Designing a minibinder for alkyl hydroperoxide reductase E

The target is alkyl hydroperoxide reductase E from Actinomycetes.

Target sequence: MTSEPLSLGAAAPDFSLQDQHGQTISRADLLGAPAVLVFYPYAFSGICSSELGQLQTSMPDFTAAGTRVLAISVDTIFALRTFADQLGLGFSLLSDFWPHGAVARAFGVFDEERGCAVRGSFVLDADGVVRWSVCNEIGAARDIGEHLRAVSS

Starting binder sequence: VRFSDFFKEDFEEGRRKAIDYLRRKEEEYFEDPGRMSEEERREFERFAVEFSQVEAEEHDKYLDSI

A model of the two together, with the target as the first chain:
């Protein structure tokens, strides 16, 4: 059972997580431009691999829209580095490993029974406010085209 | 430390122990990277990757079961 995802118009909670390269990326670093946060259960899994591969295919369009893409899971930065290298991912993969799932929990997309995030995505505006979101169950892939349309409008 | 040693008994206990091991090793590494030998770092990184791969396998098995 997950808590309620953040509502449209809510300010995104603070976070400060390391990416697959050991660099810290915070909510404050995202201010001034739109951002897409993509929570997912686990690196290396089938649906997650497909979704992130589609995000990578769309990266030129996100870049053209001035939008930063950040994908978040409970995996360690070492696993995320291997995952990103295997799939050729060029966007940031953030580690919500410790405290385990704390950021996903703050966004209301952590599944306490499974110990991982569900498939929740959030588009933040330049002030860090949620302007679009989707929350799919762990077995249901998201439509990445919807993410791109949300940041383009 | 062998990854397989963490899952000899119960998967959930093994998962908890593996997370605790990784948390401690990650903290040690970022606090003082030079303390960990190159061999120790490679072992730790391999463990981290293997753990995530097991998590993904169990996740995919769960999805196949529902």
């Amino acid at each position: 059972m997950t808590s309620e995802p953040l509502s449209l118009g809510a300010a995104a909670p603070d976070f400060s997580l390391q990416d697959q390269h050991g660099q810290t990326i915070s909510r404050a670093d995202l201010l001034g431009a739109p951002a897409v946060l993509v929570f997912y259960p686990y690196a290396f899994s089938g649906i997650c691999s497909s979704e992130l591969g589609q995000l990578q295919t769309s990266m030129p369009d996100f870049t053209a829209a001035g939008t930063r893409v950040l994908a978040i899971s409970v995996d360690t930065i070492f696993a995320l580095r291997t995952f990103a290298d295997q799939l050729g991912l060029g966007f940031s993969l953030l580690s919500d490993f410790w405290p385990h799932g704390a950021v996903a929990r703050a966004f209301g997309v952590f599944d306490e029974e499974r110990g991982c995030a569900v498939r929740g995505s959030f588009v933040l505006d330049a002030d860090g406010v949620v302007r679009w979101s989707v929350c799919n169950e762990i077995g249901a892939a998201r439509d990445i085209g919807e993410h791109l349309r949300a940041v383009s409008s | 430390v062998r990854f397989s040693d963490f899952f000899k008994e119960d998967f959930e206990e093994g998962r908890r122990k593996a997370i605790d091991y990784l948390r401690r090793k990650e903290e040690e590494y970022f606090e003082d990277p030079g303390r960990m030998s190159e061999e120790e770092r490679r072992e730790f990184e391999r463990f981290a990757v293997e753990f995530s791969q097991v998590e993904a396998e169990e996740h995919d098995k769960y999805l196949d079961s529902i």

All structures and binding outcomes here are computed predictions, not measurements.

1. Q: Before I order the starting binder with R to K at position 23, H to I at 59 and D to F at 60, is binding predicted to suffer? A: Yes, badly. Binder K23 still touches target W98, but I59 trades target P41 for R114. Binder F60 cannot keep aspartate's hydrogen bond to the target's G46 backbone, a plausible cause. The starting design remains the baseline.

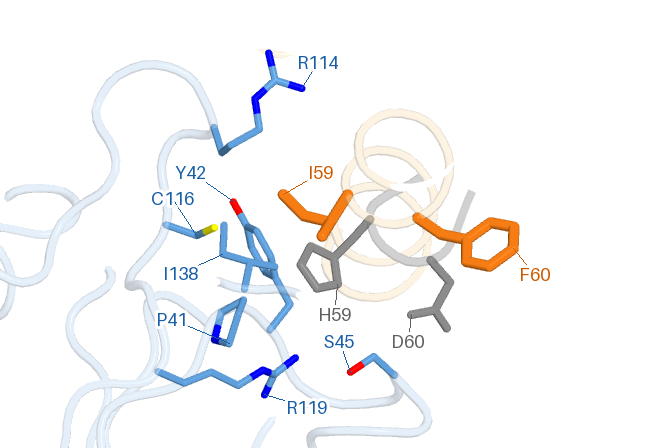
H to I at 59 and D to F at 60 near target P41, Y42 and S45, with old side chains gray, new ones orange and target residues blue. These views use one predicted model apiece and draw its polar contacts as dashes; the description keeps to bonds found in a majority of the models.

2. Q: True or false: R to A at position 23, F to L at 30 and I to Q at 66 would cost binding. A: False; predicted binding is retained. Binder A23 still meets target W98, L30 still meets target Q18 and I77, and position 66 makes no lasting contact either way. Smaller side chains seem sufficient at 23 and 30. The baseline stays.

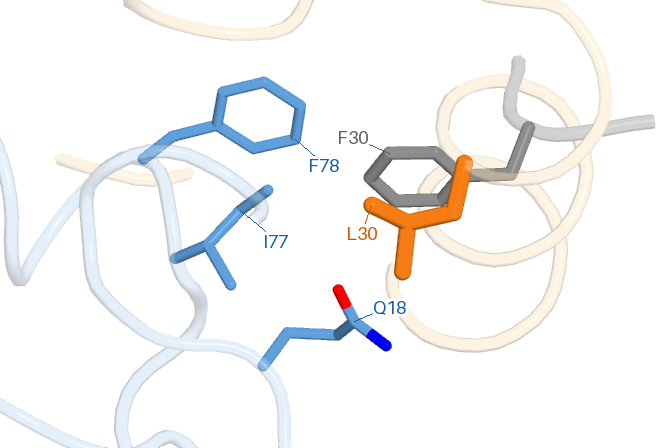
F to L at 30, with target Q18, I77 and F78.

3. Q: Judge the candidate with R to I at position 23, A to S at 56 and D to L at 60: does binding drop? A: Yes, predicted binding drops sharply, and the model cannot place the binder reliably. Leucine at 60 cannot make the side-chain hydrogen bond to target G46, and serine adds a hydroxyl where binder A56 rested on target F44 and S45. Either could matter.

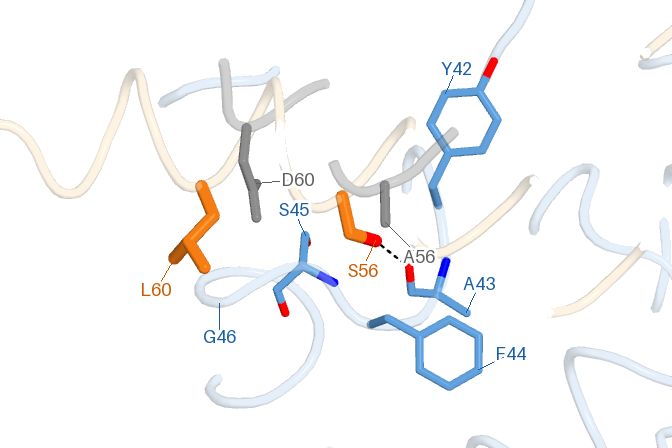
A to S at 56 and D to L at 60, with target F44, S45 and G46.

4. Q: Is the candidate with A to L at positions 48 and 56 and L to Y at 63 expected to keep, gain or lose binding? A: It is likely to lose a great deal, and no dependable complex emerges. The baseline's two alanines lie against target F78, F44 and S45, and its L63 against target I138 and G139. Every swap adds bulk, so crowding is a reasonable guess.

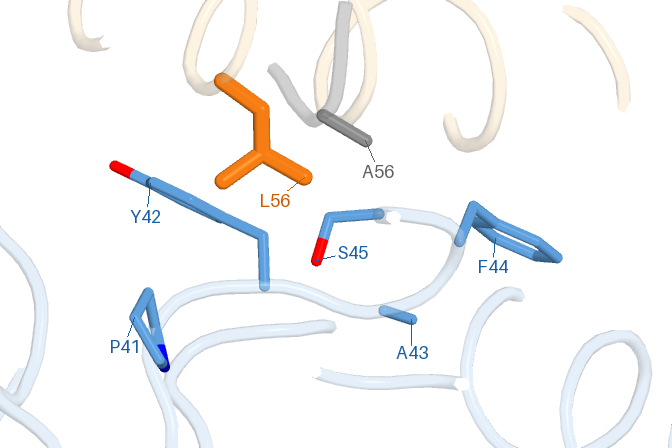
A to L at 56, with target Y42, F44 and S45.

5. Q: Assume I to T at position 19, Q to I at 53 and A to I at 56 were introduced. Is binding predicted to drop? A: Yes, steeply. Binder T19 keeps target F97, but I53 leaves target F44, while I56 adds target Y42. The binder shifts, and its H59 loses target P41 and I138. The branched side chain at 56 may be levering the helix out of place.

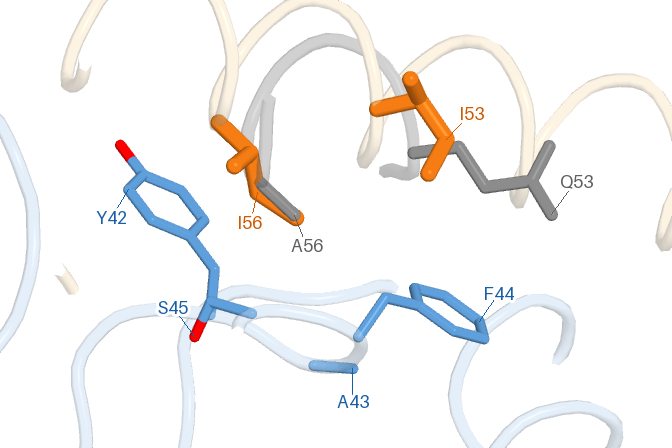
A to I at 56 and Q to I at 53, with target Y42, F44 and S45.

6. Q: Before I order L to H at position 22 with E to Q at 45 and 55, do they hurt binding? A: Yes, predicted binding suffers. Binder H22 reaches target T76 and F78 as well as F97, while Q45 and Q55 keep target F78 and Y42. These contacts do not explain the loss, though polar histidine may suit that aromatic patch less than leucine.

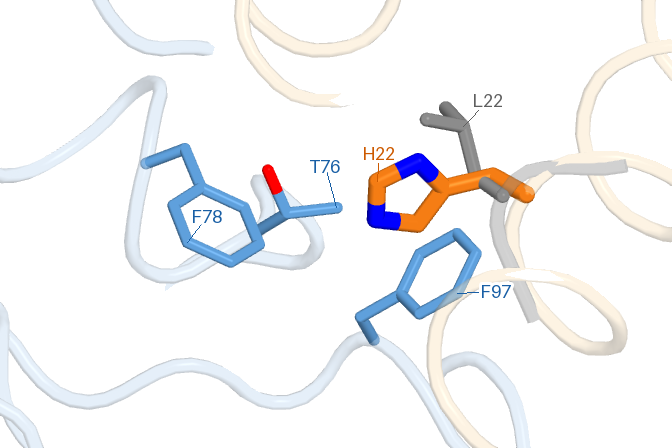
L to H at 22, with target T76, F78 and F97.

7. Q: True or false: F to G at position 44, A to M at 48 and V to Y at 49 would cost binding. A: True, much of the predicted binding is lost. Binder M48 adds target T76 and Y49 adds target F44, but binder G44 has no side chain to cover target F78. Lost hydrophobic cover, a more flexible helix or crowding could each outweigh the additions.

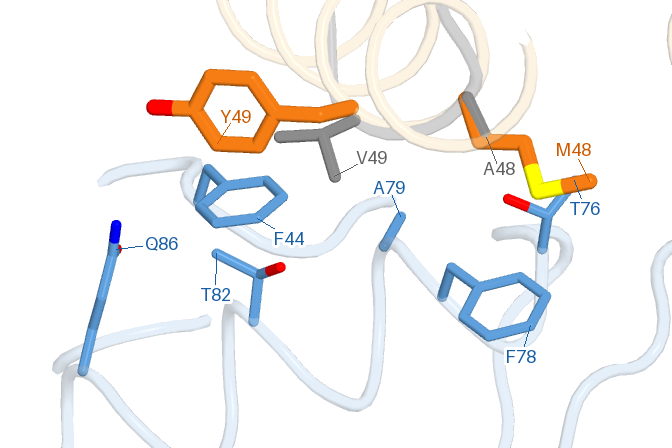
V to Y at 49 and A to M at 48, with target F44, T76, F78 and T82.

8. Q: Judge E to A at position 26, D to W at 60 and L to F at 63: does binding drop? A: Yes, the predicted drop is large, with no trustworthy placement of the binder. Alanine shortens a side chain that lay on target F97, and tryptophan puts a large ring where aspartate bonded to target G46. Removing that aspartate is again a suspect.

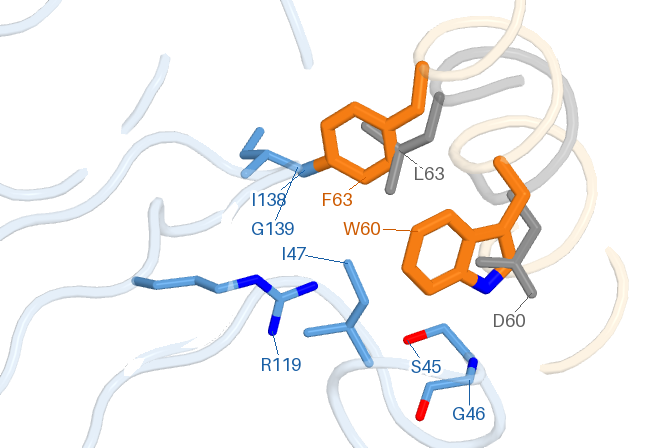
D to W at 60 and L to F at 63, with target S45, G46, I138 and G139.

9. Q: Should I expect E to V at position 45, V to L at 49 and S to H at 52 to keep, gain or lose binding? A: Expect a heavy loss, with the binder's position left uncertain. In the baseline, binder E45 and V49 touch target F78 and T82, while S52 sits against target F44 and bonds to D75. A histidine ring may not fit where serine does.

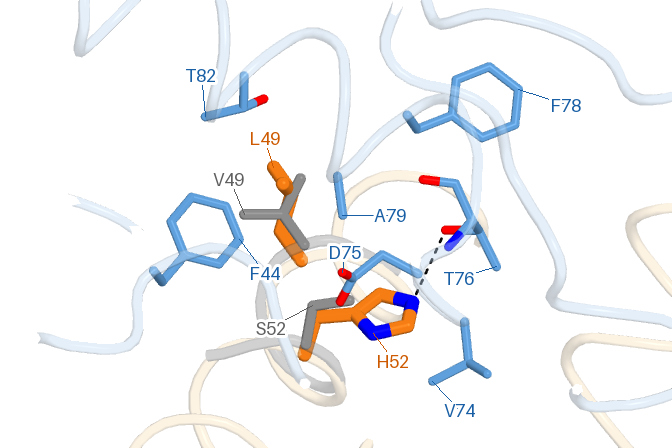
S to H at 52 and V to L at 49, with target F44, D75 and T82.

10. Q: Assume E to Q at position 26, E to R at 55 and Y to W at 62. Is binding predicted to drop? A: No, it is predicted to stay level. Binder R55 gains a salt bridge with target D75, but Q26 only grazes target T76, F78 and F97, and both W62 and H59 of the binder lose target I138. Gains and losses may cancel, and the baseline stays.

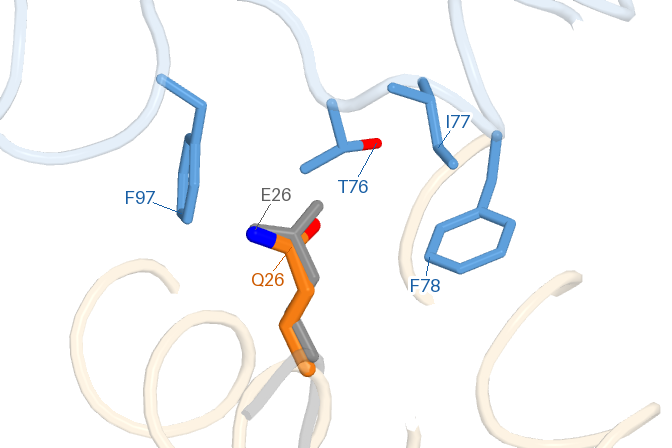
E to Q at 26, with target T76, I77, F78 and F97.

11. Q: Before I order Y to I at position 29, E to M at 55 and Y to Q at 62, will binding suffer? A: No, the prediction is essentially neutral. Binder I29 leaves target F78, Q62 only brushes target R114, and M55 keeps target Y42. Neither binder tyrosine appears essential here, nor does the charge at 55. The baseline is unchanged.

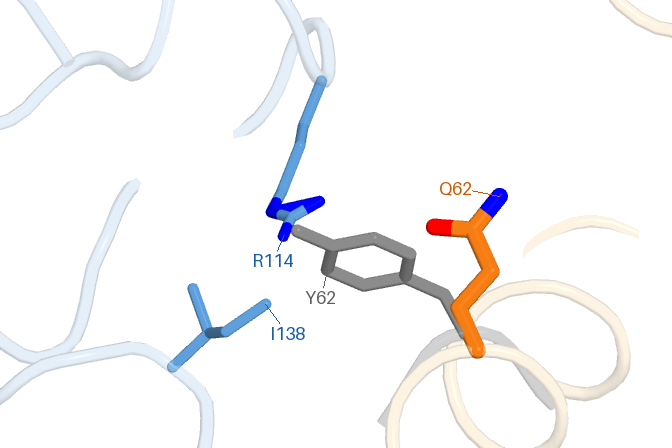
Y to Q at 62, with target R114 and I138.

12. Q: True or false: V to I at position 49, H to K at 59 and L to E at 63 would cost binding. A: True, predicted binding falls. Binder I49 keeps target T82, and K59 bonds to the target's R114 backbone but gives up P41 and I138. Binder E63 moves from target I138 and G139 to I47. Trading nonpolar packing for charged groups may be the cost.

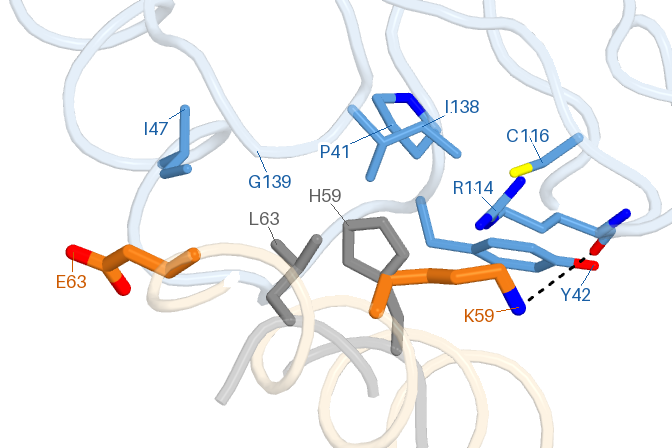
H to K at 59 and L to E at 63, with target P41, I47, R114 and I138.

13. Q: Judge R to L at position 15, F to L at 44 and S to N at 52: does binding drop? A: Yes, predicted binding plunges. Binder L44 keeps target F78, but L15 loses the hydrogen bond to target Y42, and N52 loses the one to target D75. Binder Q53 and A56 both leave target F44, suggesting that asparagine props the helix away.

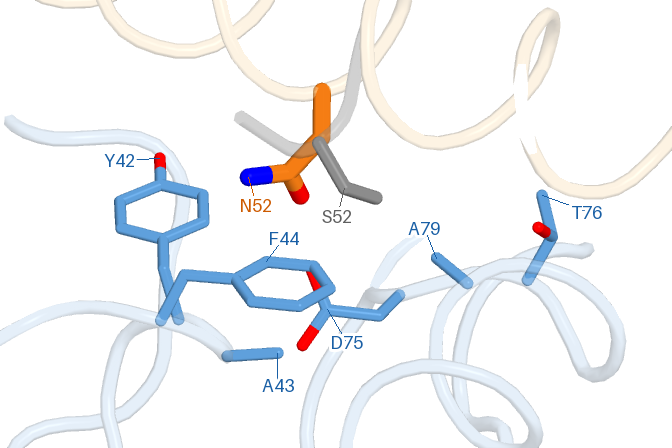
S to N at 52, with target Y42, A43, F44 and D75.

14. Q: Would R to G at position 15, E to R at 45 and D to N at 60 keep, gain or lose binding? A: They are likely to lose much of it. Binder G15 cannot bond to target Y42, R45 merely skims target F78 and T82, and N60 hardly reaches target S45 and G46. Asparagine is aspartate's size, so charge may matter at 60, though the other swaps cloud this.

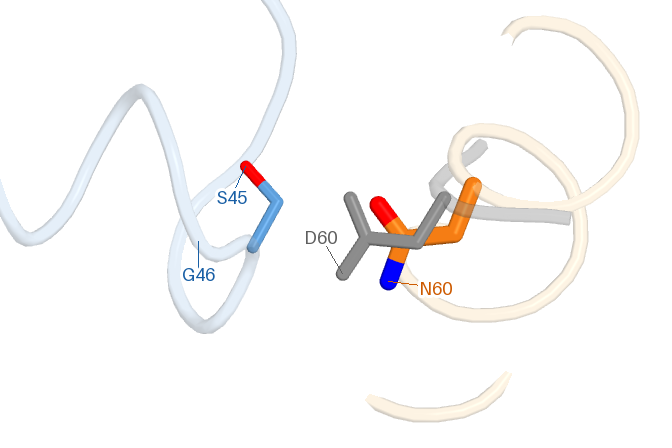
D to N at 60, with target S45 and G46.

15. Q: Assume I to F at position 19, E to Y at 45 and L to F at 63. Is binding predicted to drop? A: No, it is predicted to hold. Binder F19 extends from target F97 to W98 and H100, and Y45 bonds to target T82. However, binder F63 loses target G139 and Y62 loses target I138. These sites seem to accept rings without net benefit, so the baseline stays.

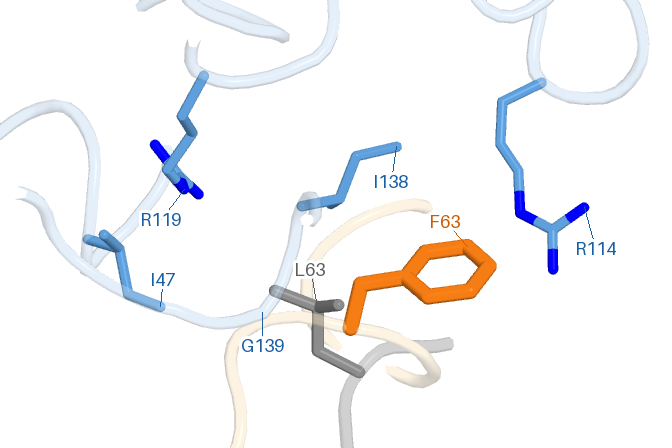
L to F at 63, with target I138 and G139.

16. Q: Before I order F to L at position 44, S to A at 52 and D to E at 60, do they hurt binding? A: No, they are predicted to help. Binder L44 keeps target F78, A52 keeps target F44 without the D75 bond, and E60 preserves the bond to the target's G46 backbone. Binder L22 and Y29 gain target T76 and I77. Small, helix-favoring alanine and a retained acid may seat the binder better, though no swap is isolated. All three enter the new baseline.

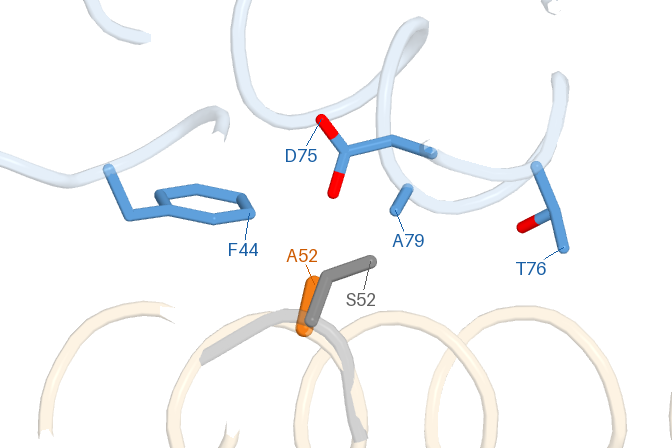
S to A at 52, with target F44 and D75.

17. Q: True or false: R to K at position 2, E to Q at 26 and F to L at 30 would cost the new baseline binding. A: False; it gains predicted binding. Binder position 26 goes from touching target F78 to also meeting T76 and I77, with a hydrogen bond to the I77 backbone. Binder L30 adds target G22, while position 2 stays off the interface. Q26 and L30 each appeared in neutral candidates, so their setting probably matters. All three swaps are carried forward.

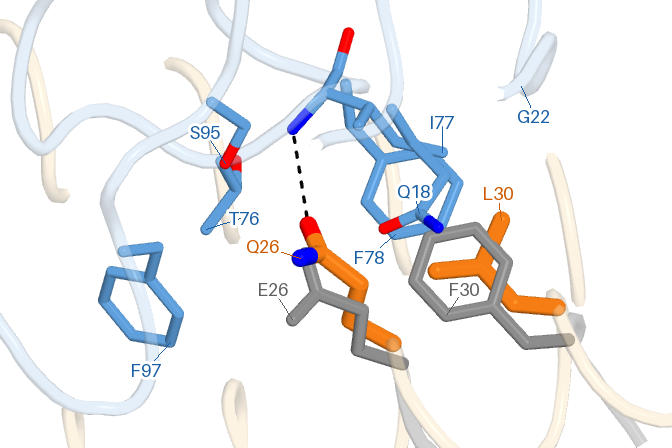
E to Q at 26 and F to L at 30, with target Q18, G22, T76, I77 and F78.

18. Q: Judge R to M at position 23, Q to L at 26 and A to L at 48: does binding drop? A: Yes, predicted binding falls far below the baseline. Binder M23 adds target F97 and L48 keeps target F78, but L26 forfeits the bond to target I77, and binder L22 loses target T76 and F97. The missing polar anchor or bulk at 48 may be responsible.

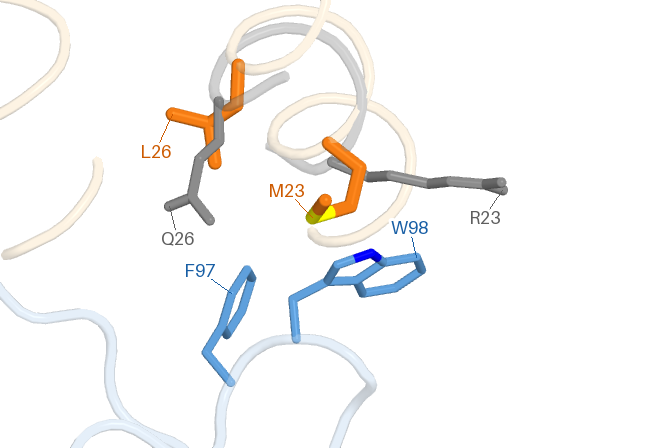
Q to L at 26 and R to M at 23, with target F97 and W98 and the old binder laid onto the new pose.

19. Q: Are Y to H at position 29, L to F at 44 and A to L at 52 expected to keep, gain or lose binding? A: They are likely to lose a lot, and no reliable complex is found. The binder tolerated F44 at the start and later the loss of Y29. That points toward leucine at 52 crowding target F44, in line with histidine and asparagine there.

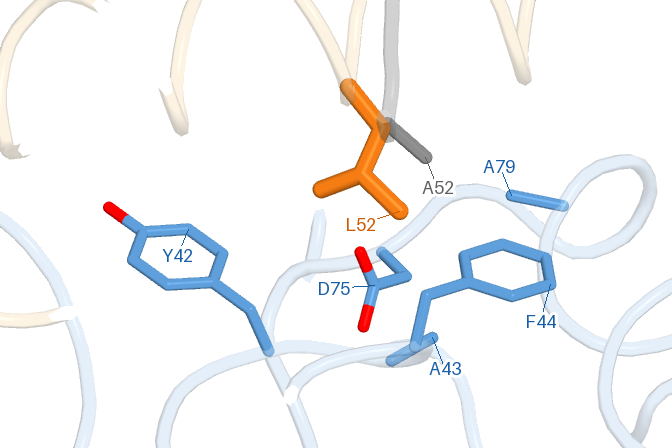
A to L at 52, with target Y42, F44 and D75.

The best design is candidate 17, with a confidently modelled interface and better predicted binding than the start. It carries R to K at 2, E to Q at 26, F to L at 30 and 44, S to A at 52 and D to E at 60.

Final sequence: VKFSDFFKEDFEEGRRKAIDYLRRKQEEYLEDPGRMSEEERRELERFAVEFAQVEAEEHEKYLDSI

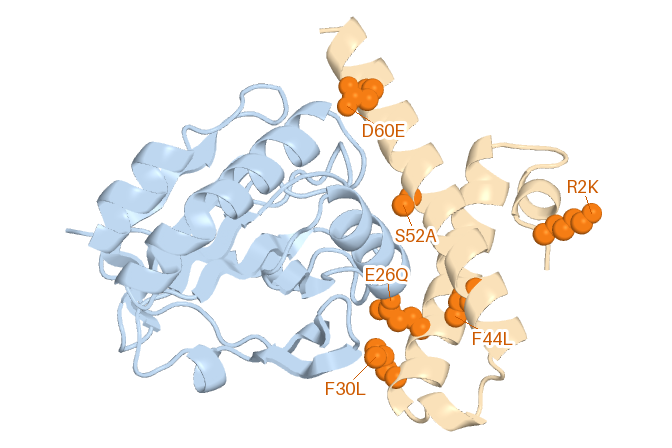
The final complex, with the target pale blue, the binder pale orange and side chains that differ from the start as orange spheres.

The predictions favor a binder that covers the target's aromatic residues closely and bonds to its backbone. Hydrophobic binder residues at 22, 30, 44 and 49 meet target F97, I77, F78 and T82, while small ones at 48, 52 and 56 lie against target F78 and F44. Glutamine at binder 26 and an acid at 60 bond to the backbones of target I77 and G46, and binder H59 spans target P41, Y42 and I138. Binder positions 23, 55 and 62 appear more forgiving.

Because swaps came in groups, the cautions are inferences. The predictions disfavor added bulk at binder positions 48, 49, 52 and 56, uncharged residues at 60, alanine or leucine at 26, and replacing H59 or R15, although R15 shows no steady contact in the final model.